# Shaping a nanobody against a bacterial SPOR domain

The target comes from a SPOR domain-containing protein of *Proteus mirabilis*. The binding site spans helices, strands and their connecting loops, mixing hydrophobic side chains with polar and charged ones.

Target sequence: PQPVSSSIAIAQGYYVQVGALSNQTNAQTWLTELTNALNTQGVINTTDGLHKVQLGPYSSKAQAETIKSALKQSKNIDGFIVSQ

Starting nanobody: QVQLVESGGGLVQAGGSLRLSCAASRRTDSILAMAWFRQAPGKEREFVAKISWFGDGTTYGDSVKGRFTISRDNAEYLVYLQMDSLKPEDTAVYYCAAGVLVRSGGRHILSDYWGQGTQVTVSS

A model of the two together, with the target as the first chain:
Amino acid sequence: PQPVSSSIAIAQGYYVQVGALSNQTNAQTWLTELTNALNTQGVINTTDGLHKVQLGPYSSKAQAETIKSALKQSKNIDGFIVSQ
Amino acid sequence: QVQLVESGGGLVQAGGSLRLSCAASRRTDSILAMAWFRQAPGKEREFVAKISWFGDGTTYGDSVKGRFTISRDNAEYLVYLQMDSLKPEDTAVYYCAAGVLVRSGGRHILSDYWGQGTQVTVSS
């Protein structure tokens, strides 16, 4: 059973949230840059009028923690882990 | 809070050049990158160019690659957009944006700040 959700749901798993940006095009440029730099995948999760840049999904919290550490090392961004 | 001020817009003939400037109101280690976007009437805002503050280089949108150059002054948090070989299709309001780390709940997370924009009009 699904919770109440949009017609296109974010895939289940662990994500590292990088930040929340006010413009979708700008969010996409950051997503593209970070996914390329960290050799990973990600999505833009738009809620409450904000475009959240999230790396993932990852099948384990340990994998997400590795990405979180790499993000801090490369960009000094304190990402945080969320699950979907 | 960072405030961004654009300047250098104006009217120019096709084939001409303009140089836009963007200055951040505060110097801070928390600015990661500055970028230019543009928006023509009736269109979505389009990425133009981005320059990273910590050595990650520059990136350009496909429509301006080879014609526009983003650069920064040795003085921190001042960026320029040199626009050469201008076309009527480059007519737009040009916005400066900054990617900034902000403290939220003991974390440094990415946020964005935007200027008010400067009009560039390229006549044929």

Residues are numbered sequentially along each chain, with no antibody numbering scheme. All structures and binding outcomes here come from computation, and none has been measured.

The nanobody's binding loops, CDR1, CDR2 and CDR3, gather around target W30 and I77, while its framework rests against the helix bearing target T25, N26 and T29. Each round makes replacements in the current lead, the best design so far.

## Round 1: D56L, R107P and D112N

In CDR2, D56 pairs with target K75 but sits near the like-charged E33. In CDR3, R107 touches target F80, while D112 touches target L21 and hydrogen-bonds to S22 and N26.

The new interface is predicted to be far worse than the starting one. No reliable pose emerges, so new contacts are unknown. Removing these charges may disrupt useful polar interactions, and proline may distort the loop.

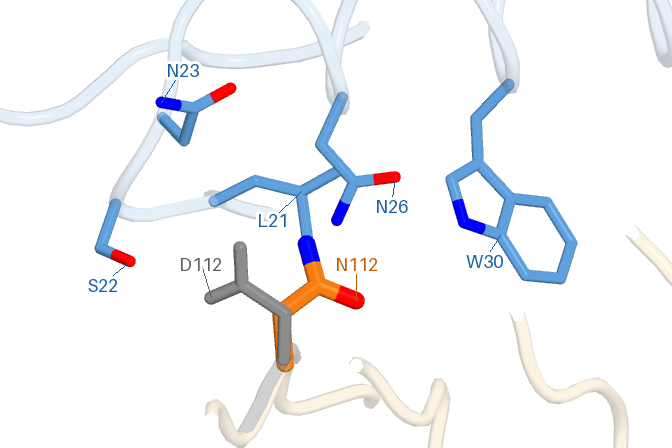
D112N is overlaid on the earlier pose near target S22 and N26, with the old side chain gray, the new one orange and target residues blue. The close-ups each come from a single predicted structure, whose polar contacts are dashed; some don't hold up in repeat predictions, and the text doesn't count them.

## Round 2: I109R and S111T

Both CDR3 residues make only glancing contact: I109 with target V18, I77 and F80, and S111 with target A20 and L21.

The predicted outcome is a large loss of affinity, so the starting design stays. The variant cannot be placed reliably. Arginine's charge may suit this hydrophobic patch poorly, or branched threonine may crowd the loop.

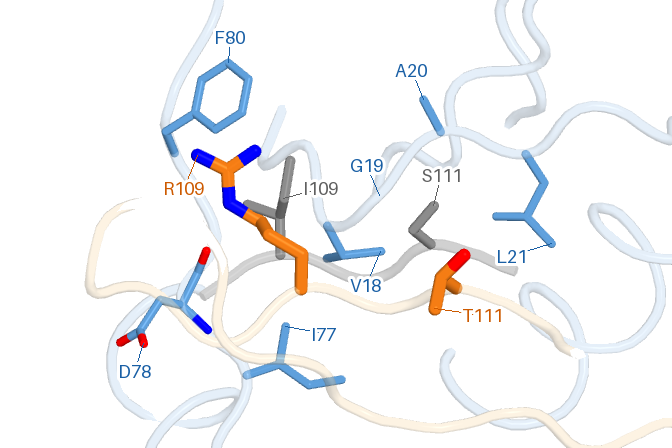
I109R and S111T are shown near target V18, A20, L21 and F80.

## Round 3: L32K and D112M

L32 in CDR1 lies against target W30 and I77, and the binder's D112 hydrogen-bonds to target S22 and N26.

With these replacements in place, the binder is expected to fall far behind the current lead. Its pose is uncertain, but both changes look mismatched: lysine brings charge to a greasy surface, and methionine cannot reproduce aspartate's hydrogen bonds.

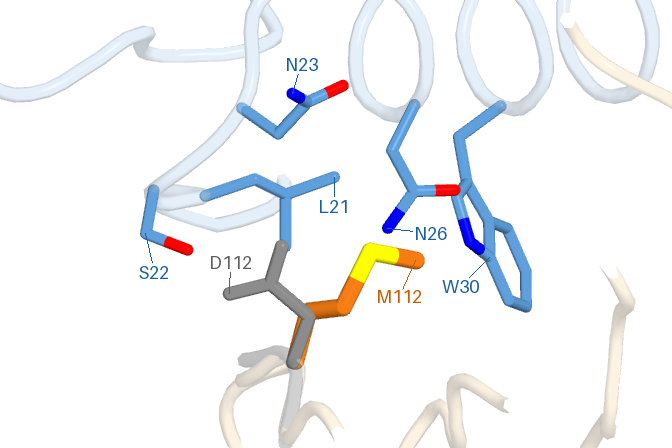
D112M is overlaid on the earlier pose beside target L21, S22 and N26.

## Round 4: D56S and G99D

The binder's D56 is attracted by target K75 and repelled by target E33. G99 in CDR3, having no side chain, only grazes target W30.

The modelled interaction gains strength, and this variant becomes the current lead. S56 makes no lasting contact, but D99 rests against target W30 and hydrogen-bonds to both it and N26. Target W30 also gains contact with binder K50 while losing binder A33. Filling the space beside glycine with a hydrogen-bond acceptor plausibly helps, though relieving the repulsion at position 56 may contribute.

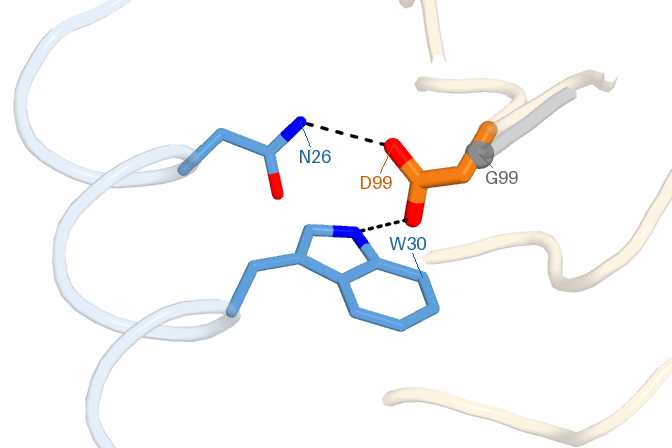
G99D is shown with target N26 and W30.

## Round 5: W53L, L101K and H108L

W53 in CDR2 has no stable target contact. In CDR3, L101 leans on target N76 and I77, and H108 hydrogen-bonds to target D78, partly through the backbone.

Predicted binding is higher, and all three replacements carry forward. K101 forms a salt bridge with target D78 and hydrogen-bonds to N76, despite the nearby positive charge of target K72. L108 touches target D78 without the old hydrogen bonds, and L53 stays uninvolved. Binder F54 now meets target K75 and N76, while binder L32 leaves target W30. The new charge pair is a plausible source of the gain, though it is not tested alone.

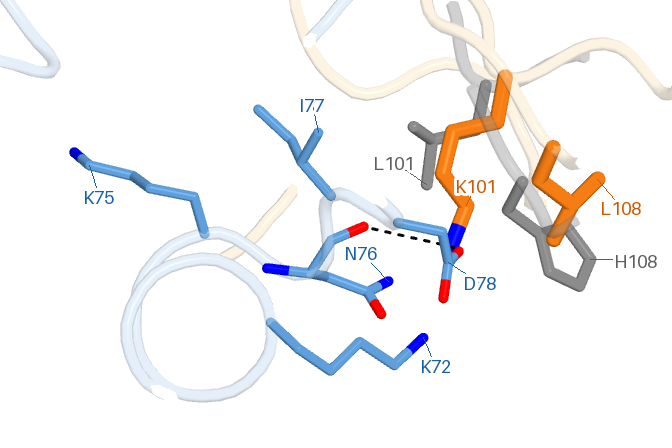
L101K and H108L are shown near target K72, N76 and D78.

## Round 6: K50I, F54S and D99Y

In CDR2, K50 touches target W30 and forms a salt bridge with E33, while F54 covers target K75 and N76. Binder D99 hydrogen-bonds to target N26 and W30.

The computed interface is much poorer than the current lead's, with no dependable pose. Isoleucine cannot keep the salt bridge, serine offers little surface, and tyrosine may be too large for position 99.

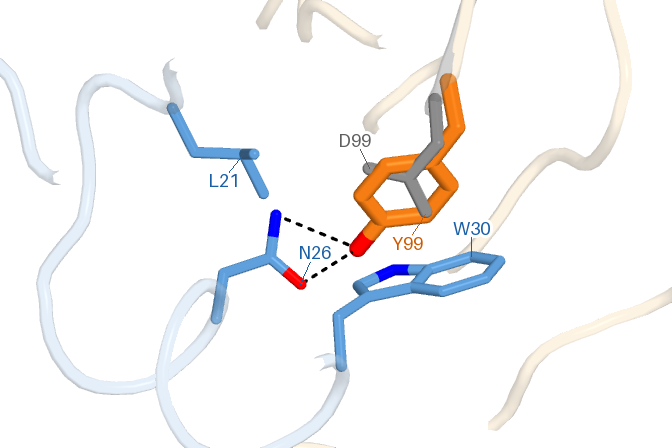
D99Y is shown with target L21, N26 and W30.

## Round 7: D99W and L108I

The binder's D99 bonds to target N26 and W30, and its L108 rests against target D78.

The prediction is a steep drop in affinity, and the binding geometry is unresolved. Tryptophan may overfill the space that aspartate occupies, although isoleucine's branching near the backbone could also disturb CDR3.

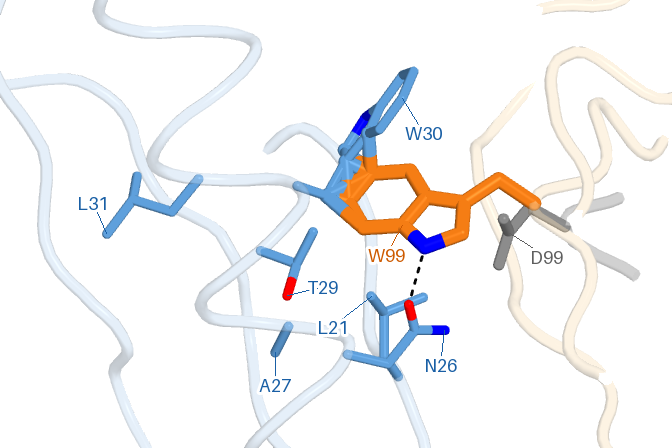
D99W is shown among target L21, N26, T29 and W30.

## Round 8: K50N and F54Y

Both replacements fall in CDR2, where K50 contacts target W30 and E33, and F54 contacts target K75 and N76.

With this pair in place, the binder is predicted to underperform the current lead by a wide margin. No trustworthy pose is available. Short, neutral asparagine cannot replace lysine's salt bridge, and tyrosine's added hydroxyl may carry its own cost.

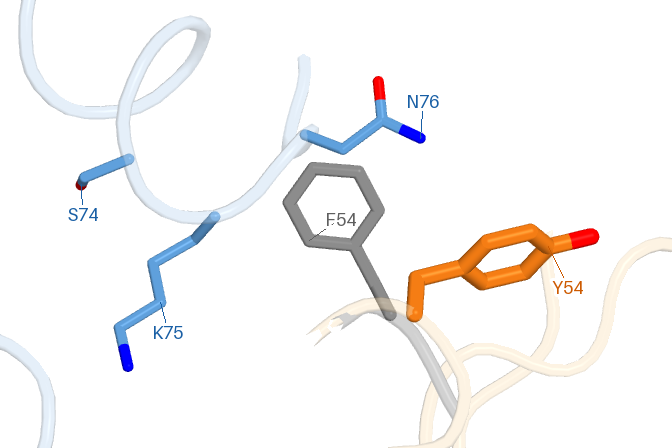
F54Y is overlaid on the earlier pose beside target S74, K75 and N76.

## Round 9: L32I and I109Y

In the current lead, L32 touches target I77 and I109 touches target F80.

The variant's interaction is computed to be stronger, and it becomes the current lead. I32 reaches target N76 as well as I77, while Y109 spreads across target G19, A20 and F80. Binder A33 regains target W30, and binder L110 shifts its packing from target V18 to I77. A broad ring probably suits the surface left open by small glycine and alanine residues, though either replacement could drive the gain.

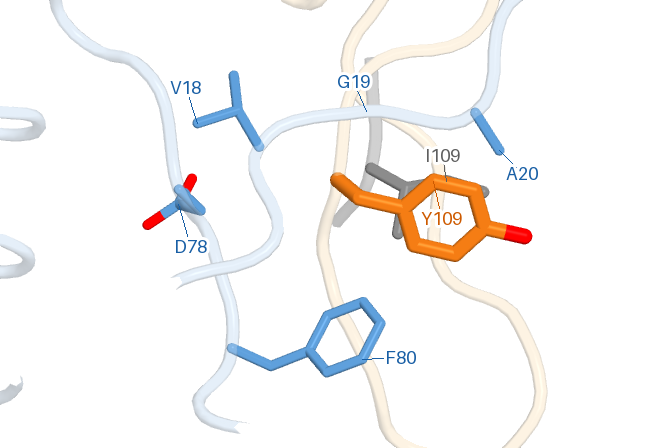
I109Y is shown with target G19, A20 and F80.

## Round 10: Y109W and L110F

Y109 covers target G19, A20 and F80. Its CDR3 neighbour L110 makes backbone hydrogen bonds with target V18 and A20 and nestles against target W30 and I77.

Expected binding is far lower, and the variant has no clear placement. Larger rings may fit poorly here and pull the paired backbones apart.

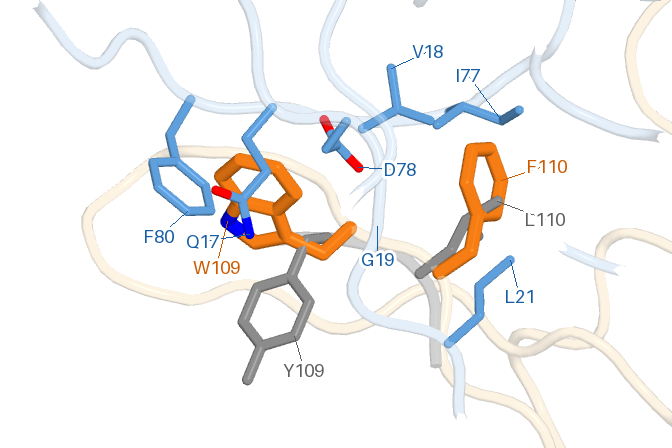
Y109W and L110F are overlaid on the earlier pose near target V18, I77 and F80.

## Round 11: A33Y and F54T

A33 in CDR1 touches target W30, while binder F54 now lies along target S74, K75 and N76.

This interface is predicted to be far worse than the current lead's. Y33 keeps contact with target W30 and adds a hydrogen bond to target E33, but T54 has no lasting contact. Contacts shift elsewhere too: binder I32 trades target N76 for W30, and framework F47 loses target T29. Tyrosine's bulk may nudge the binder out of position despite the added bond.

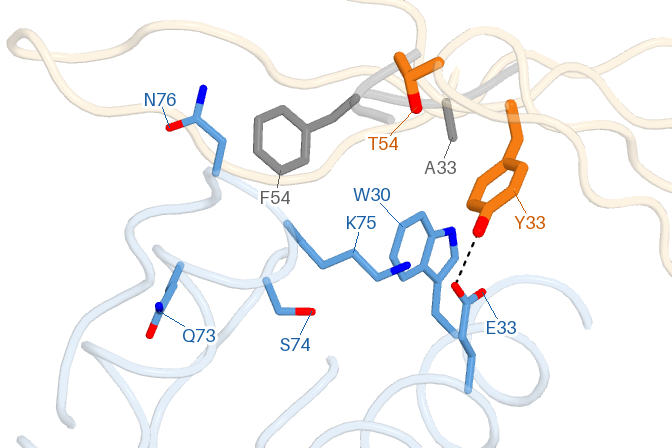
A33Y and F54T are shown with target W30, E33, K75 and N76.

## Round 12: F54V, L108I and D112S

On the binder, F54 meets target S74 through N76, L108 meets target D78, and D112 bonds to target S22 and N26.

The predicted result is a large loss of affinity, without a reliable pose. Serine may be too short to preserve aspartate's bonds, though the other replacements could share responsibility.

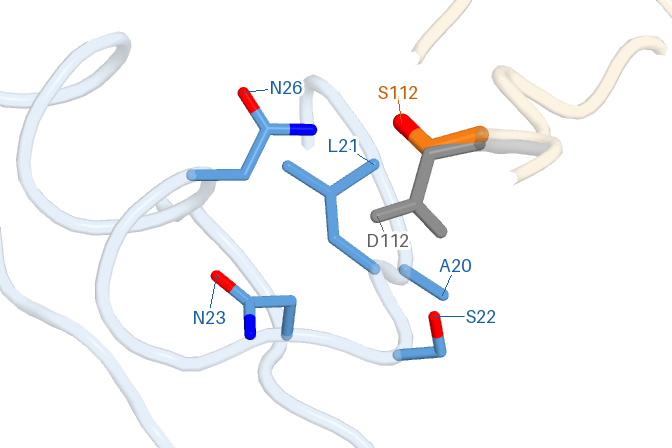
D112S is overlaid on the earlier pose near target L21, S22 and N26.

## Round 13: F54T, L108A and Y109K

All three binder residues supply packing: F54 against target S74 through N76, L108 against target D78, and Y109 against target G19, A20 and F80.

With these changes, the binder is expected to trail far behind the current lead. New contacts cannot be assigned, but losing both rings and shortening the leucine probably removes too much fitted surface.

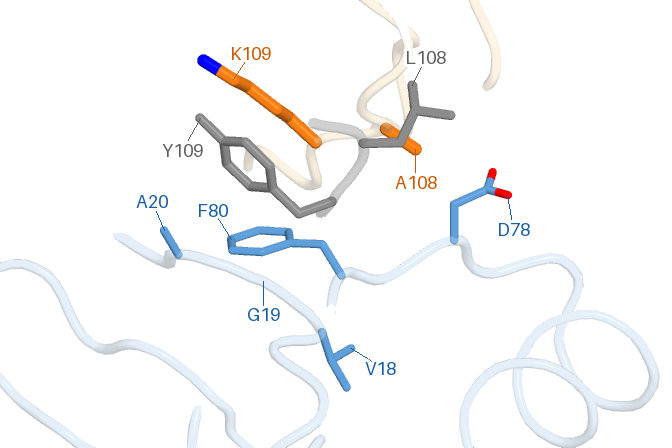
Y109K and L108A are overlaid on the earlier pose beside target G19, D78 and F80.

## Round 14: F54T and D99T

Binder F54 lies along target S74 through N76, and binder D99 hydrogen-bonds to target N26 and W30.

The modelled interaction keeps about the same strength, and the current lead stays. T99 retains packing and a hydrogen bond with target W30 but loses N26. T54 loses steady contact, and binder K101 loses its salt bridge. Binder I32 picks up target W30, while L110 trades it for target V18.

These contacts do not fully explain the tie. It suggests that position 99 accepts another small polar residue and that F54 is dispensable here, making A33Y the likelier problem in round 11.

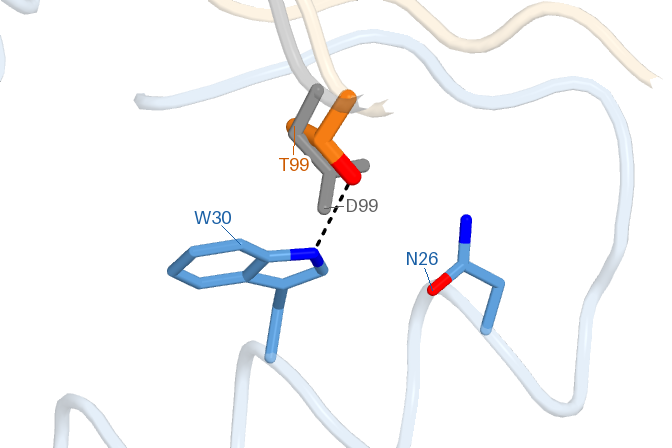
D99T is shown with target N26 and W30.

## Round 15: R107K and L110I

In CDR3, R107 rests on target F80. L110 touches target W30 and I77 while pairing with the backbone of target V18 and A20.

Predicted binding is much lower, and no convincing pose emerges. Both replacements preserve chemical class, so shape may matter: lysine lacks arginine's flat end, and isoleucine branches closer to the backbone than leucine.

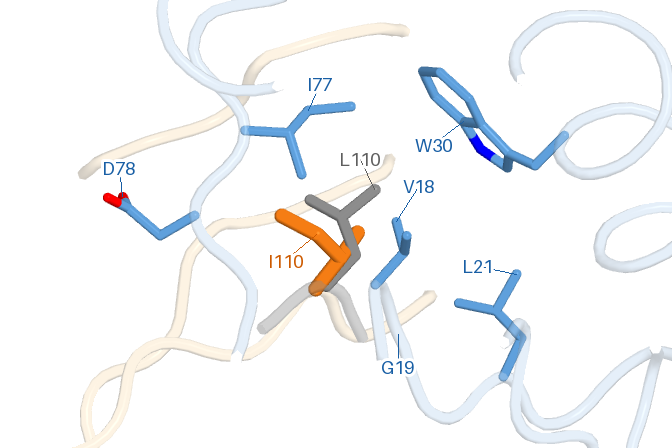
L110I is overlaid on the earlier pose among target V18, W30 and I77.

## Round 16: F54Y, S111G and D112T

The binder's F54 contacts target S74 through N76, its S111 brushes target A20 and L21, and its D112 bonds to target S22 and N26.

The interface is computed to be far weaker than the current lead's, and its geometry is uncertain. Glycine may loosen CDR3 while threonine disrupts the hydrogen bonds. The effect of tyrosine cannot be separated out.

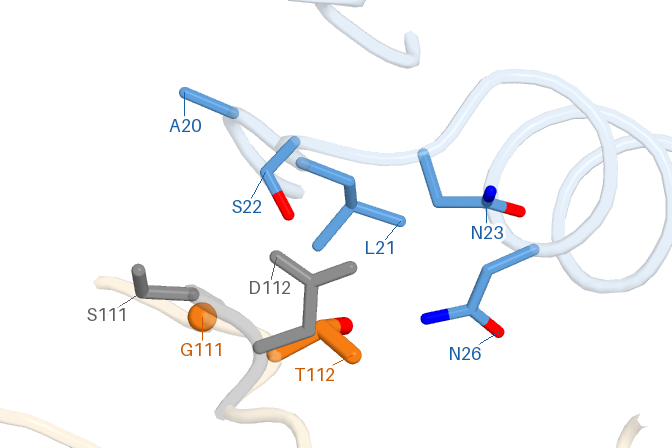
D112T and S111G are overlaid on the earlier pose near target A20, S22 and N26.

## Round 17: F54W, R107E and L110T

On the binder, F54 sits against target S74 through N76, R107 against target F80, and L110 against target W30 and I77.

The predicted outcome is a sharp fall in affinity, with no settled pose. Threonine probably covers the hydrophobic patch poorly, glutamate may be repelled by target D78, and tryptophan may crowd CDR2.

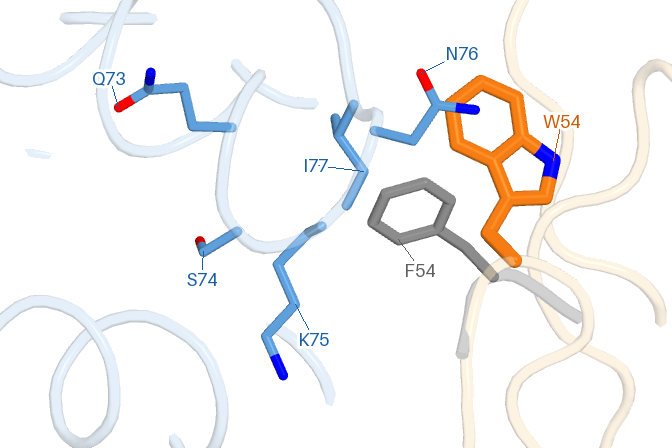
F54W is overlaid on the earlier pose beside target S74, K75 and N76.

## What this target wants from a binder

The best design is the one from round 9, predicted to bind far better than the start. It carries L32I, W53L, D56S, G99D, L101K, H108L and I109Y.

Final nanobody: QVQLVESGGGLVQAGGSLRLSCAASRRTDSIIAMAWFRQAPGKEREFVAKISLFGSGTTYGDSVKGRFTISRDNAEYLVYLQMDSLKPEDTAVYYCAADVKVRSGGRLYLSDYWGQGTQVTVSS

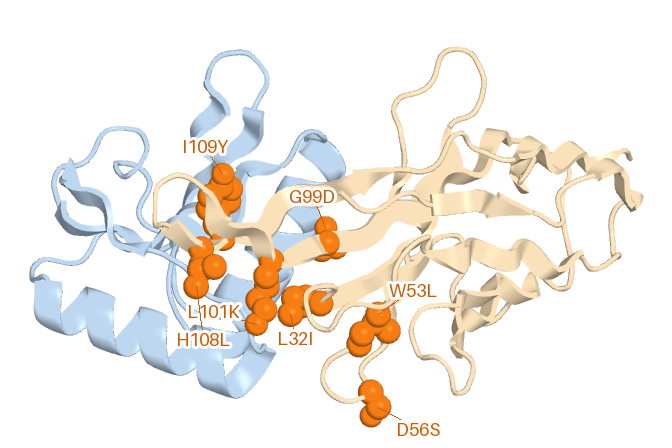
The final complex shows the target in pale blue and the binder in pale orange, with side chains that differ from the start as orange spheres.

The predictions favor closely fitted hydrophobic side chains around target W30 and I77: an aliphatic residue at binder position 32, a small one at 33, and leucine at 110, whose backbone pairs with the target strand. Next door, tyrosine at 109 covers target G19, A20 and F80, and arginine at 107 also meets F80. Framework residues F37, F47 and W114 support the interface around the helix bearing target N26.

Around that core, they favor matched polar partners: lysine at binder position 50 for target E33, lysine at 101 for target N76 and D78, a small hydrogen-bond acceptor at 99 for target W30, and aspartate at 112 for target S22 and N26.

Because replacements always come in groups, these individual preferences remain inferences. With that caveat, the predictions argue against large rings at binder positions 33, 99 and 110, positive charge at 32 or 109, and giving up K50, L110 or D112, even for a similar side chain at the latter two.